# Designing a nanobody against a helix-turn-helix regulator

The target is a helix-turn-helix transcriptional regulator from Bdellovibrionota, or possibly one domain of it.

Target sequence: MSKIKLQDILKVELKVRKLTLNSLAKECSIPPSVLHGWLHGTLPSAKNLHHVKTLSEHLEISIDKLLFGGRASEQQKLILFQSTFTDGKAQYKVTVEKIN

Starting nanobody: DVQLVESGGGSVQAGGSLRLSCAASGKTEDIFFIGWFRQAPGKEREGVAAGIWGIDLAYYADSVKGRFTVSLDNAENTVYLQMNSLKPEDTALYYCAAADSDPLGIFSAEDYKYWGQGTQVTVSS

Structure prediction before any mutation:
């Protein structure tokens, strides 16, 4: 089962930085109740999603990493072909990747 | 149970580079945290780099920051340690270790349950 990584990353970041939840909330100007929810498995909502961006900037961890753990083996990703083209109204991107 | 196998150790002159691999097998879904440790002769085992299993985010000991980099291959259940700008004081037996839960200290060896047999890195001046 794929799950959001925010809870796990937040736990480790507090430990590594030696911060309490309240002190991180103060540093980021994020309501402590929002961080408390995330720390206990509550998912970000449309209402508090802007706080995910704030947390990302403060911790210097991309939103992709915070939520989904990033991309493993990015140096080993094989893109066989990538091209962008337009029909004058829309822009299209084609990517072909080696899966195996 | 989880098995860890390190490889890639060897001898190199100061300033050189080596890349270590840690291949995990068995019940790898039980791994929460993965780390690299090292032990030099006459010294205690120390943490070098660590992170959450499968997440592209790693933490480093101050002595190796900027020189060592962790990378992942989740399809192969493998973690790499790229070691650049090697120094004689990096000479040690390097271990891969895994924890099945969130360790109290990310560089506290006693919090890691599974260990590889180690791979020797020797850096000569």
């Amino acid at each position: 089962m794929s799950k959001i990584k925010l809870q796990d990353i937040l736990k480790v970041e507090l430990k590594v930085r030696k911060l309490t939840l309240n002190s991180l909330a103060k540093e980021c100007s994020i309501p402590p109740s929002v961080l408390h929810g995330w720390l206990h498995g509550t998912l970000p909502s449309a209402k508090n999603l802007h706080h995910v961006k704030t947390l990302s900037e403060h911790l210097e961890i991309s939103i992709d990493k915070l939520l989904f753990g990033g991309r493993a083996s990015e140096q080993q990703k094989l893109i066989l072909f990538q091209s962008t083209f337009t029909d004058g109204k829309a822009q299209y991107k084609v990517t072909v990747e080696k899966i195996n | 149970d989880v098995q860890l196998v390190e490889s890639g150790g060897g001898s190199v002159q100061a300033g050189g580079s080596l890349r270590l691999s840690c291949a995990a097998s068995g019940k790898t879904e039980d791994i929460f945290f993965i780390g690299w440790f090292r032990q030099a002769p006459g010294k205690e085992r120390e943490g070098v780099a660590a992170g959450i299993w499968g997440i592209d985010l790693a933490y480093y000991a101050d002595s190796v920051k900027g020189r060592f980099t962790v990378s992942l291959d989740n399809a192969e259940n493998t973690v790499y340690l790229q070691m650049n700008s090697l120094k004689p004081e990096d000479t040690a037996l390097y271990y891969c270790a895994a924890a099945d839960s969130d360790p109290l200290g990310i560089f506290s060896a006693e919090d890691y349950k599974y260990w590889g047999q180690g791979t020797q890195v020797t850096v000569s001046s």

The target's site spans a helical face from Asp8 to Val16, Lys65 on another helix, and loop residues including Lys5, Ile61 and Gly69 to Arg71. All edits are to the binder, which is numbered sequentially rather than by an antibody scheme. Structures and binding effects here are computed predictions, with nothing measured experimentally.

Step 1. What comes of changing phenylalanine 33 to leucine, isoleucine 55 to threonine and leucine 57 to phenylalanine? Prediction: the design is expected to be a stronger binder, and the edits carry forward. In CDR2, Leu57 touched only target Ile61. In a shifted pose, Phe57 also reaches target Ile9, Glu13, Lys65 and Gly69. The broad ring plausibly outweighs losses elsewhere, including Leu33 leaving target Val12 and Thr55 leaving target Ile9, though no edit is isolated.

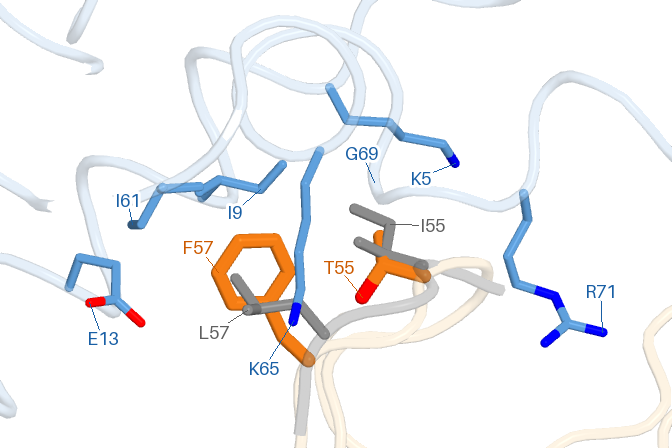
Leucine 57 to phenylalanine and isoleucine 55 to threonine near target Lys5, Ile9 and Ile61, with old side chains gray, new ones orange and target residues blue. Dashes in these pictures mark polar contacts in a single prediction; some don't hold up in repeat predictions, and the text doesn't count them.

Step 2. What about threonine 55 to valine, aspartate 56 to leucine, tyrosine 59 to arginine and leucine 104 to lysine? Prediction: it is predicted to bind far worse than the best design so far. No reliable placement emerges. Asp56 had formed a salt bridge with target Arg71, and Tyr59 had covered target Val12 and Val16 while hydrogen-bonding to Glu13. Losing that charge and that ring may both matter.

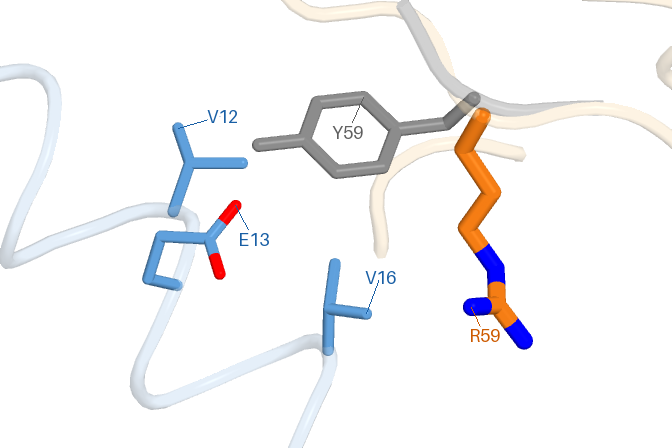
Tyrosine 59 to arginine, overlaid on the earlier pose, near target Val12, Glu13 and Val16.

Step 3. How do threonine 55 to glutamine, phenylalanine 57 to aspartate and leucine 104 to glutamine fare? Prediction: they are predicted to be very harmful, leaving the binding geometry uncertain. Aspartate would put a negative charge where the ring lay against target Ile9 and Ile61, close to acidic Glu13, which is a likely cause.

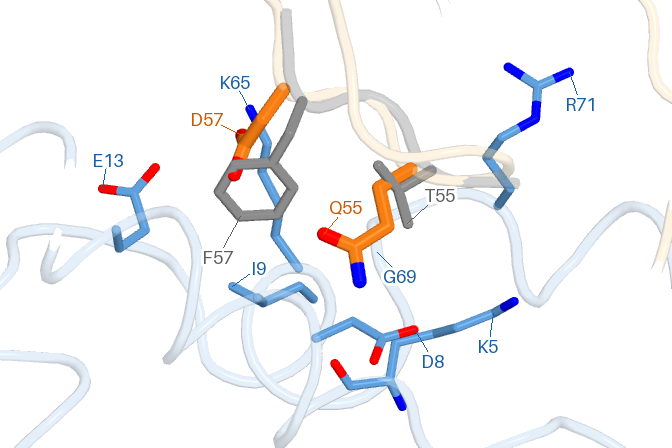
Phenylalanine 57 to aspartate and threonine 55 to glutamine, overlaid on the earlier pose, near target Lys5, Ile9 and Glu13.

Step 4. What happens with phenylalanine 57 to valine and leucine 104 to aspartate? Prediction: a weaker binder is expected. The pose moves, and Val57 retains only target Ile9. Position 104 merely grazes target Lys15 before and after, suggesting that valine is too small for the ring's job.

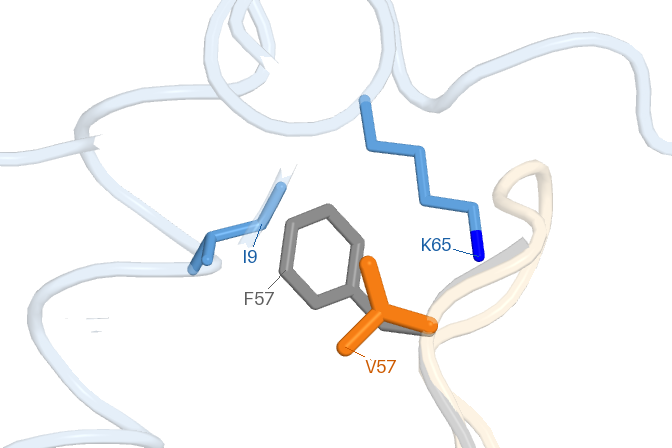
Phenylalanine 57 to valine near target Ile9 and Lys65, with the old binder overlaid on the new pose.

Step 5. What do glycine 54 to aspartate and proline 103 to valine do? Prediction: the pair is predicted to be helpful and joins the best design so far. In CDR3, Val103 keeps proline's backbone hydrogen bond to target Lys15 and adds packing against it. Binder Phe32 also gains target Lys11. Asp54, like glycine, only brushes target Lys5 and Arg71, though its charge may suit those basic neighbors.

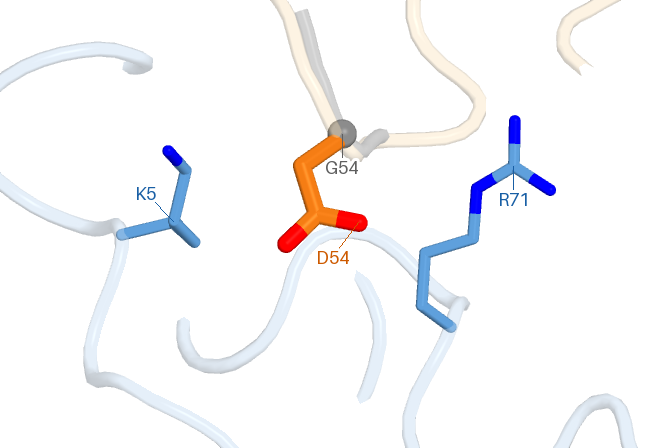
Glycine 54 to aspartate near target Lys5 and Arg71.

Step 6. What follows from aspartate 100 to threonine, leucine 104 to serine and lysine 113 to aspartate? Prediction: these are predicted to be harmless but bring no gain, so they are not kept. Binder positions 100 and 113 make no lasting target contact in either form, and Ser104 skims target Lys15 as leucine did.

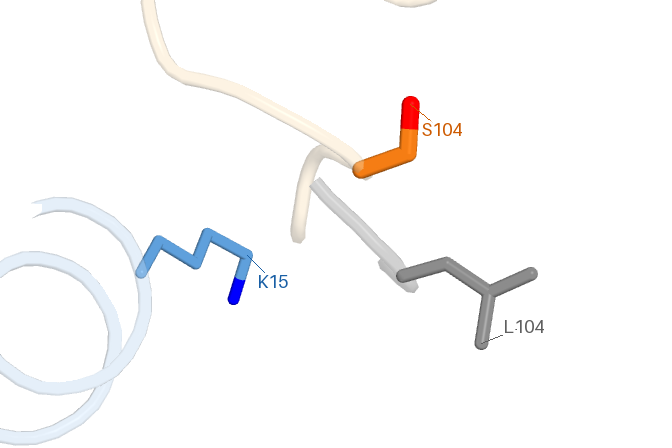
Leucine 104 to serine beside target Lys15.

Step 7. How about aspartate 54 to asparagine, threonine 55 to valine, phenylalanine 57 to leucine and glycine 105 to aspartate? Prediction: the variant is expected to be a much weaker binder. Leu57 holds target Ile9 and Ile61 but gives up Glu13, Lys65 and Gly69. Binder Trp53 loses its backbone hydrogen bond to target Lys5, and binder Val103 leaves target Lys15. New contacts, from Val55 to target Ile9 and binder Asp56 to target Lys65, apparently cannot compensate.

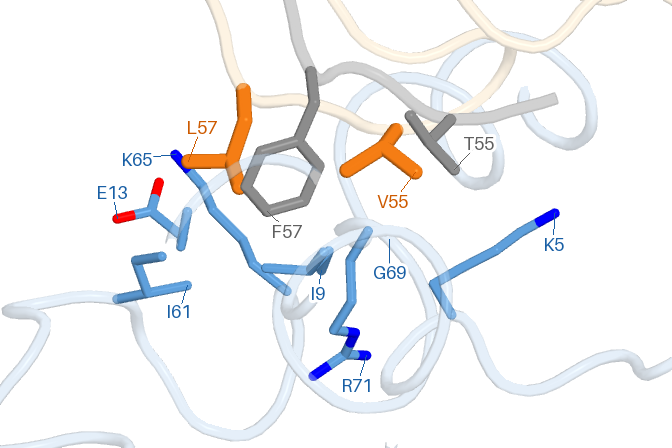
Phenylalanine 57 to leucine and threonine 55 to valine near target Lys5, Ile9 and Ile61.

Step 8. What results from aspartate 54 to tyrosine, valine 103 to leucine and leucine 104 to phenylalanine? Prediction: the design is predicted to bind worse. Neither new ring finds a firm contact. Leu103 keeps the backbone hydrogen bond to target Lys15 but loses the packing, and binder Asp102 loses its salt bridge there. A looser hold on this lysine may explain the decline.

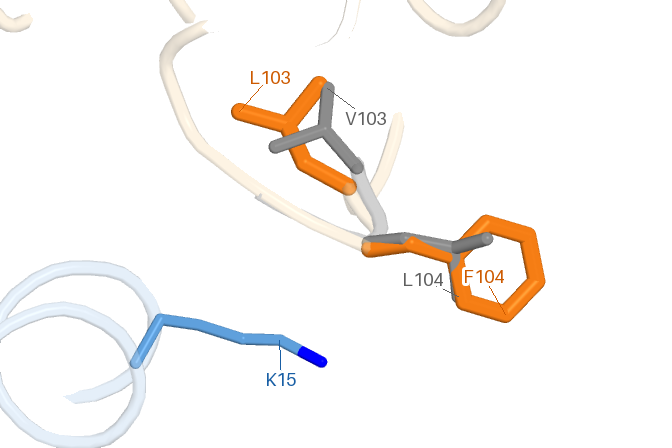
Valine 103 to leucine and leucine 104 to phenylalanine near target Lys15, with the old binder overlaid on the new pose.

Step 9. What is the effect of phenylalanine 57 to methionine, aspartate 102 to glutamate and valine 103 to tryptophan? Prediction: together they are predicted to be harmful. Trp103 rests on target Val12 and Lys15, but Met57 drops target Glu13 and Gly69. Glu102 loses the salt bridge to target Lys15 despite having the same charge, so side-chain length may matter.

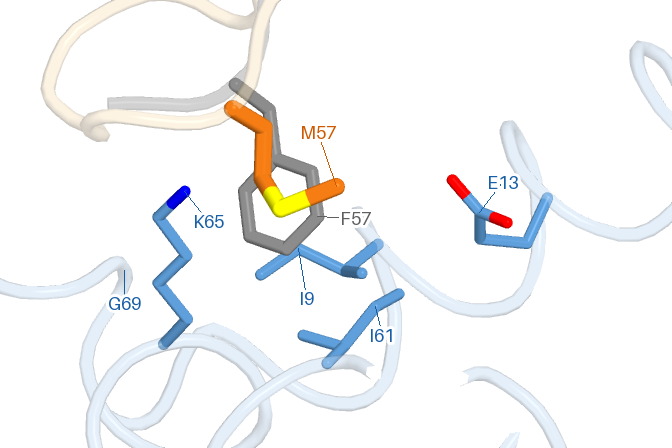
Phenylalanine 57 to methionine among target Ile9, Glu13, Ile61, Lys65 and Gly69.

Step 10. How does the design respond to glutamate 29 to arginine, alanine 99 to valine, aspartate 100 to threonine and serine 108 to aspartate? Prediction: it is predicted to bind better and becomes the best design so far. The contacts do not explain why. Arg29 in CDR1 just grazes target Lys3, and the other edited residues make no steady contact. Binder Phe57 even loses target Glu13, and binder Ile106 loses target Val16.

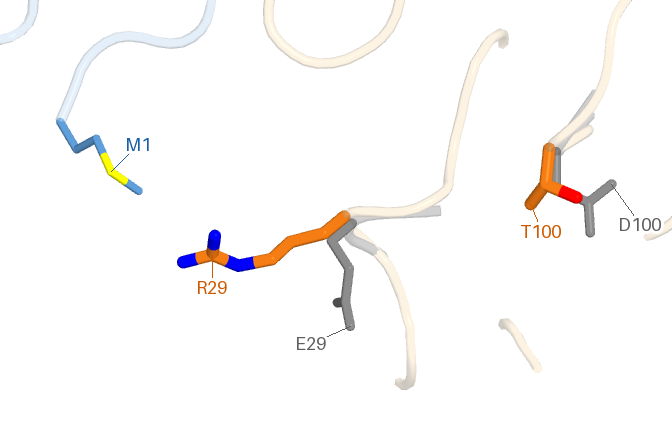
Glutamate 29 to arginine and aspartate 100 to threonine, shown with target Met1.

Step 11. What about threonine 55 to glutamine, tyrosine 59 to histidine and aspartate 102 to lysine? Prediction: a far weaker binder is expected, with no dependable pose. Lys102 would face target Lys11 and Lys15, probably turning attraction into repulsion. Histidine also offers less nonpolar surface than tyrosine to target Val12 and Val16.

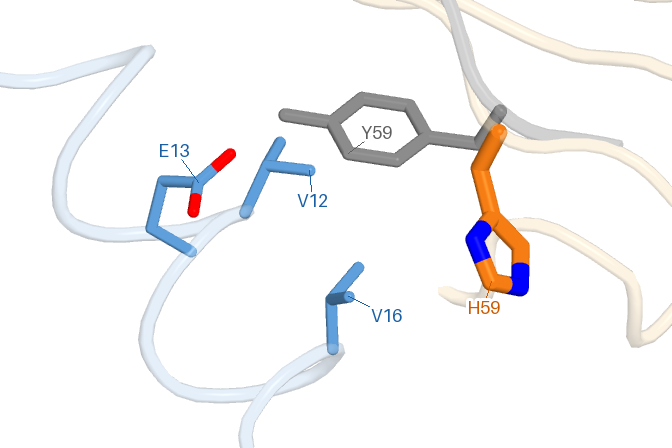
Tyrosine 59 to histidine, overlaid on the earlier pose, near target Val12, Glu13 and Val16.

Step 12. What comes of isoleucine 52 to valine, phenylalanine 57 to leucine and leucine 104 to phenylalanine? Prediction: the set is predicted to be very harmful. Ile52 spanned target Asp8, Ile9 and Val12, whereas Val52 reaches only Val12. Leu57 keeps only target Ile9, and binder Asp102 loses its salt bridge. Shrinking both CDR2 side chains probably leaves the helix poorly covered.

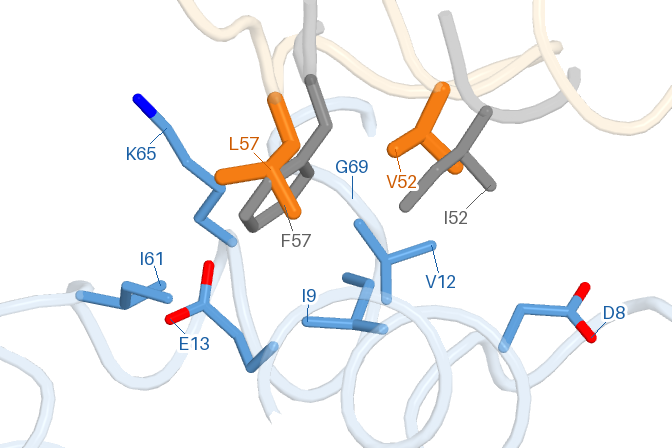
Phenylalanine 57 to leucine and isoleucine 52 to valine near target Asp8, Ile9 and Val12.

Step 13. What happens with phenylalanine 32 to lysine, leucine 33 to phenylalanine, phenylalanine 57 to valine and tyrosine 59 to arginine? Prediction: it is predicted to bind much worse and cannot be placed with confidence. The rings at binder positions 32, 57 and 59 had covered the target helix from Asp8 to Val16. Restoring Phe33 apparently cannot make up for them.

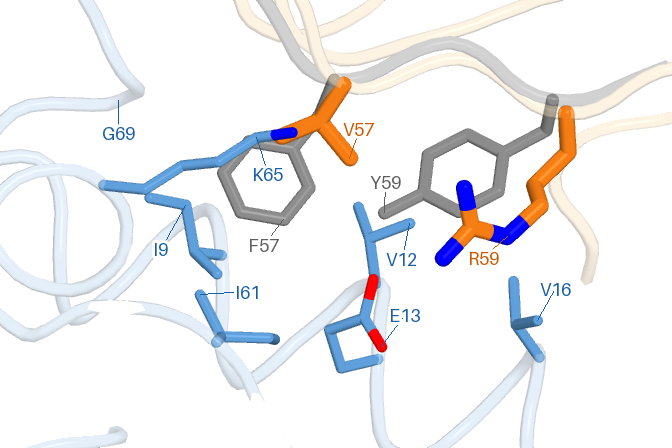
Phenylalanine 57 to valine and tyrosine 59 to arginine, overlaid on the earlier pose, near target Ile9, Val12 and Glu13.

Step 14. How do phenylalanine 32 to isoleucine and isoleucine 52 to tyrosine fare? Prediction: the variant is expected to be a much weaker binder, and its pose is unresolved. Both old residues lay against target Asp8 and Val12. Moving the aromatic bulk may leave a gap at binder position 32 and crowd position 52.

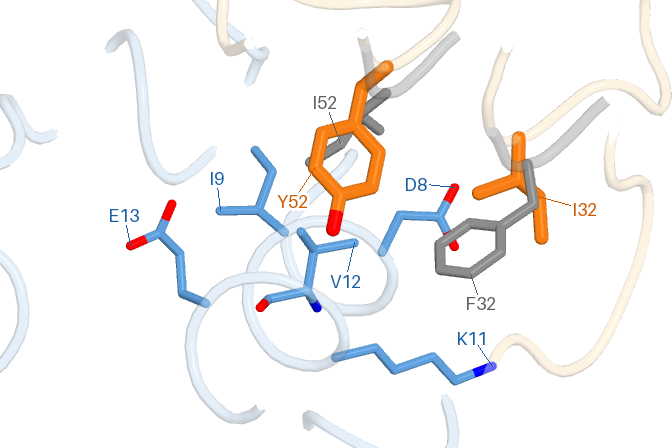
Isoleucine 52 to tyrosine and phenylalanine 32 to isoleucine, overlaid on the earlier pose, near target Asp8, Ile9 and Val12.

Step 15. What do threonine 55 to histidine and aspartate 56 to asparagine do? Prediction: they are predicted to be strongly harmful. His55 adds target Ile9, and Asn56 adds hydrogen bonds to target Gly70 and Gln75, but the neutral amide forfeits the salt bridge to target Arg71. The pose also shifts, and binder Phe57 leaves target Ile61. The added contacts seem worth less than the lost ones.

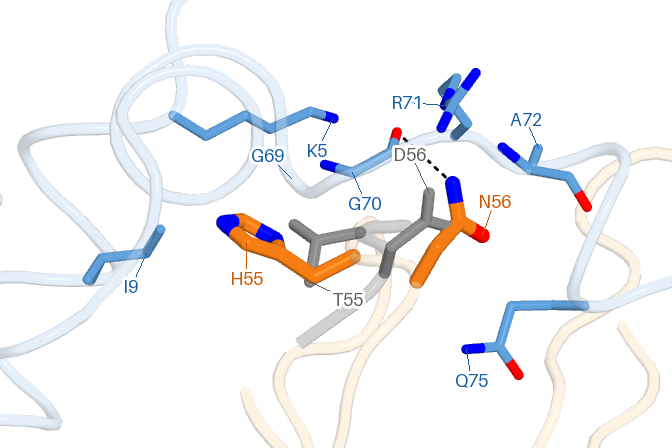
Aspartate 56 to asparagine and threonine 55 to histidine near target Gly70, Arg71 and Gln75, with the old binder overlaid on the new pose.

Step 16. What follows from phenylalanine 32 to tyrosine and tyrosine 59 to phenylalanine? Prediction: the design is predicted to bind far worse. Phe59 keeps its packing but lacks the hydroxyl that hydrogen-bonded to target Glu13. Tyr32 stays on target Asp8 and Val12 but loses Lys11. Either change could be responsible.

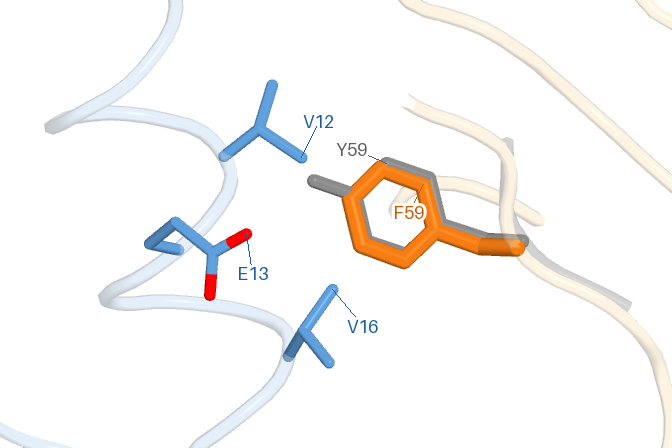
Tyrosine 59 to phenylalanine beside target Val12, Glu13 and Val16.

The best design overall combines the edits of steps 1, 5 and 10. It is predicted to bind far better than the start, with a confidently modelled interface.

Final sequence: DVQLVESGGGSVQAGGSLRLSCAASGKTRDIFLIGWFRQAPGKEREGVAAGIWDTDFAYYADSVKGRFTVSLDNAENTVYLQMNSLKPEDTALYYCAAVTSDVLGIFDAEDYKYWGQGTQVTVSS

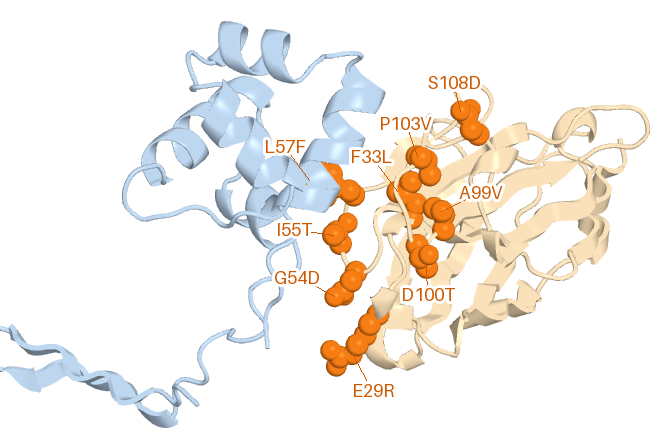
The final complex, with the target pale blue, the binder pale orange and side chains that differ from the start as orange spheres.

What does this target want from a binder? Since edits came in groups, individual preferences are inferences. The predictions favor close nonpolar coverage of the helix: binder Phe32 and Ile52 over target Asp8 and Val12, binder Phe57 across target Ile9 and Ile61, and binder Tyr59 over target Val12 and Val16 with its hydroxyl on Glu13.

Around that core they favor short acidic side chains, with binder Asp56 meeting target Arg71 and binder Asp102 meeting target Lys15. Compact residues also appear to fit at binder Thr55, against target Lys5 and Gly69, and at binder Val103, against target Lys15. The predictions argue against smaller or charged residues at binder position 57, resizing 52, replacing Phe32 or Tyr59 even with close relatives, and giving up either salt bridge.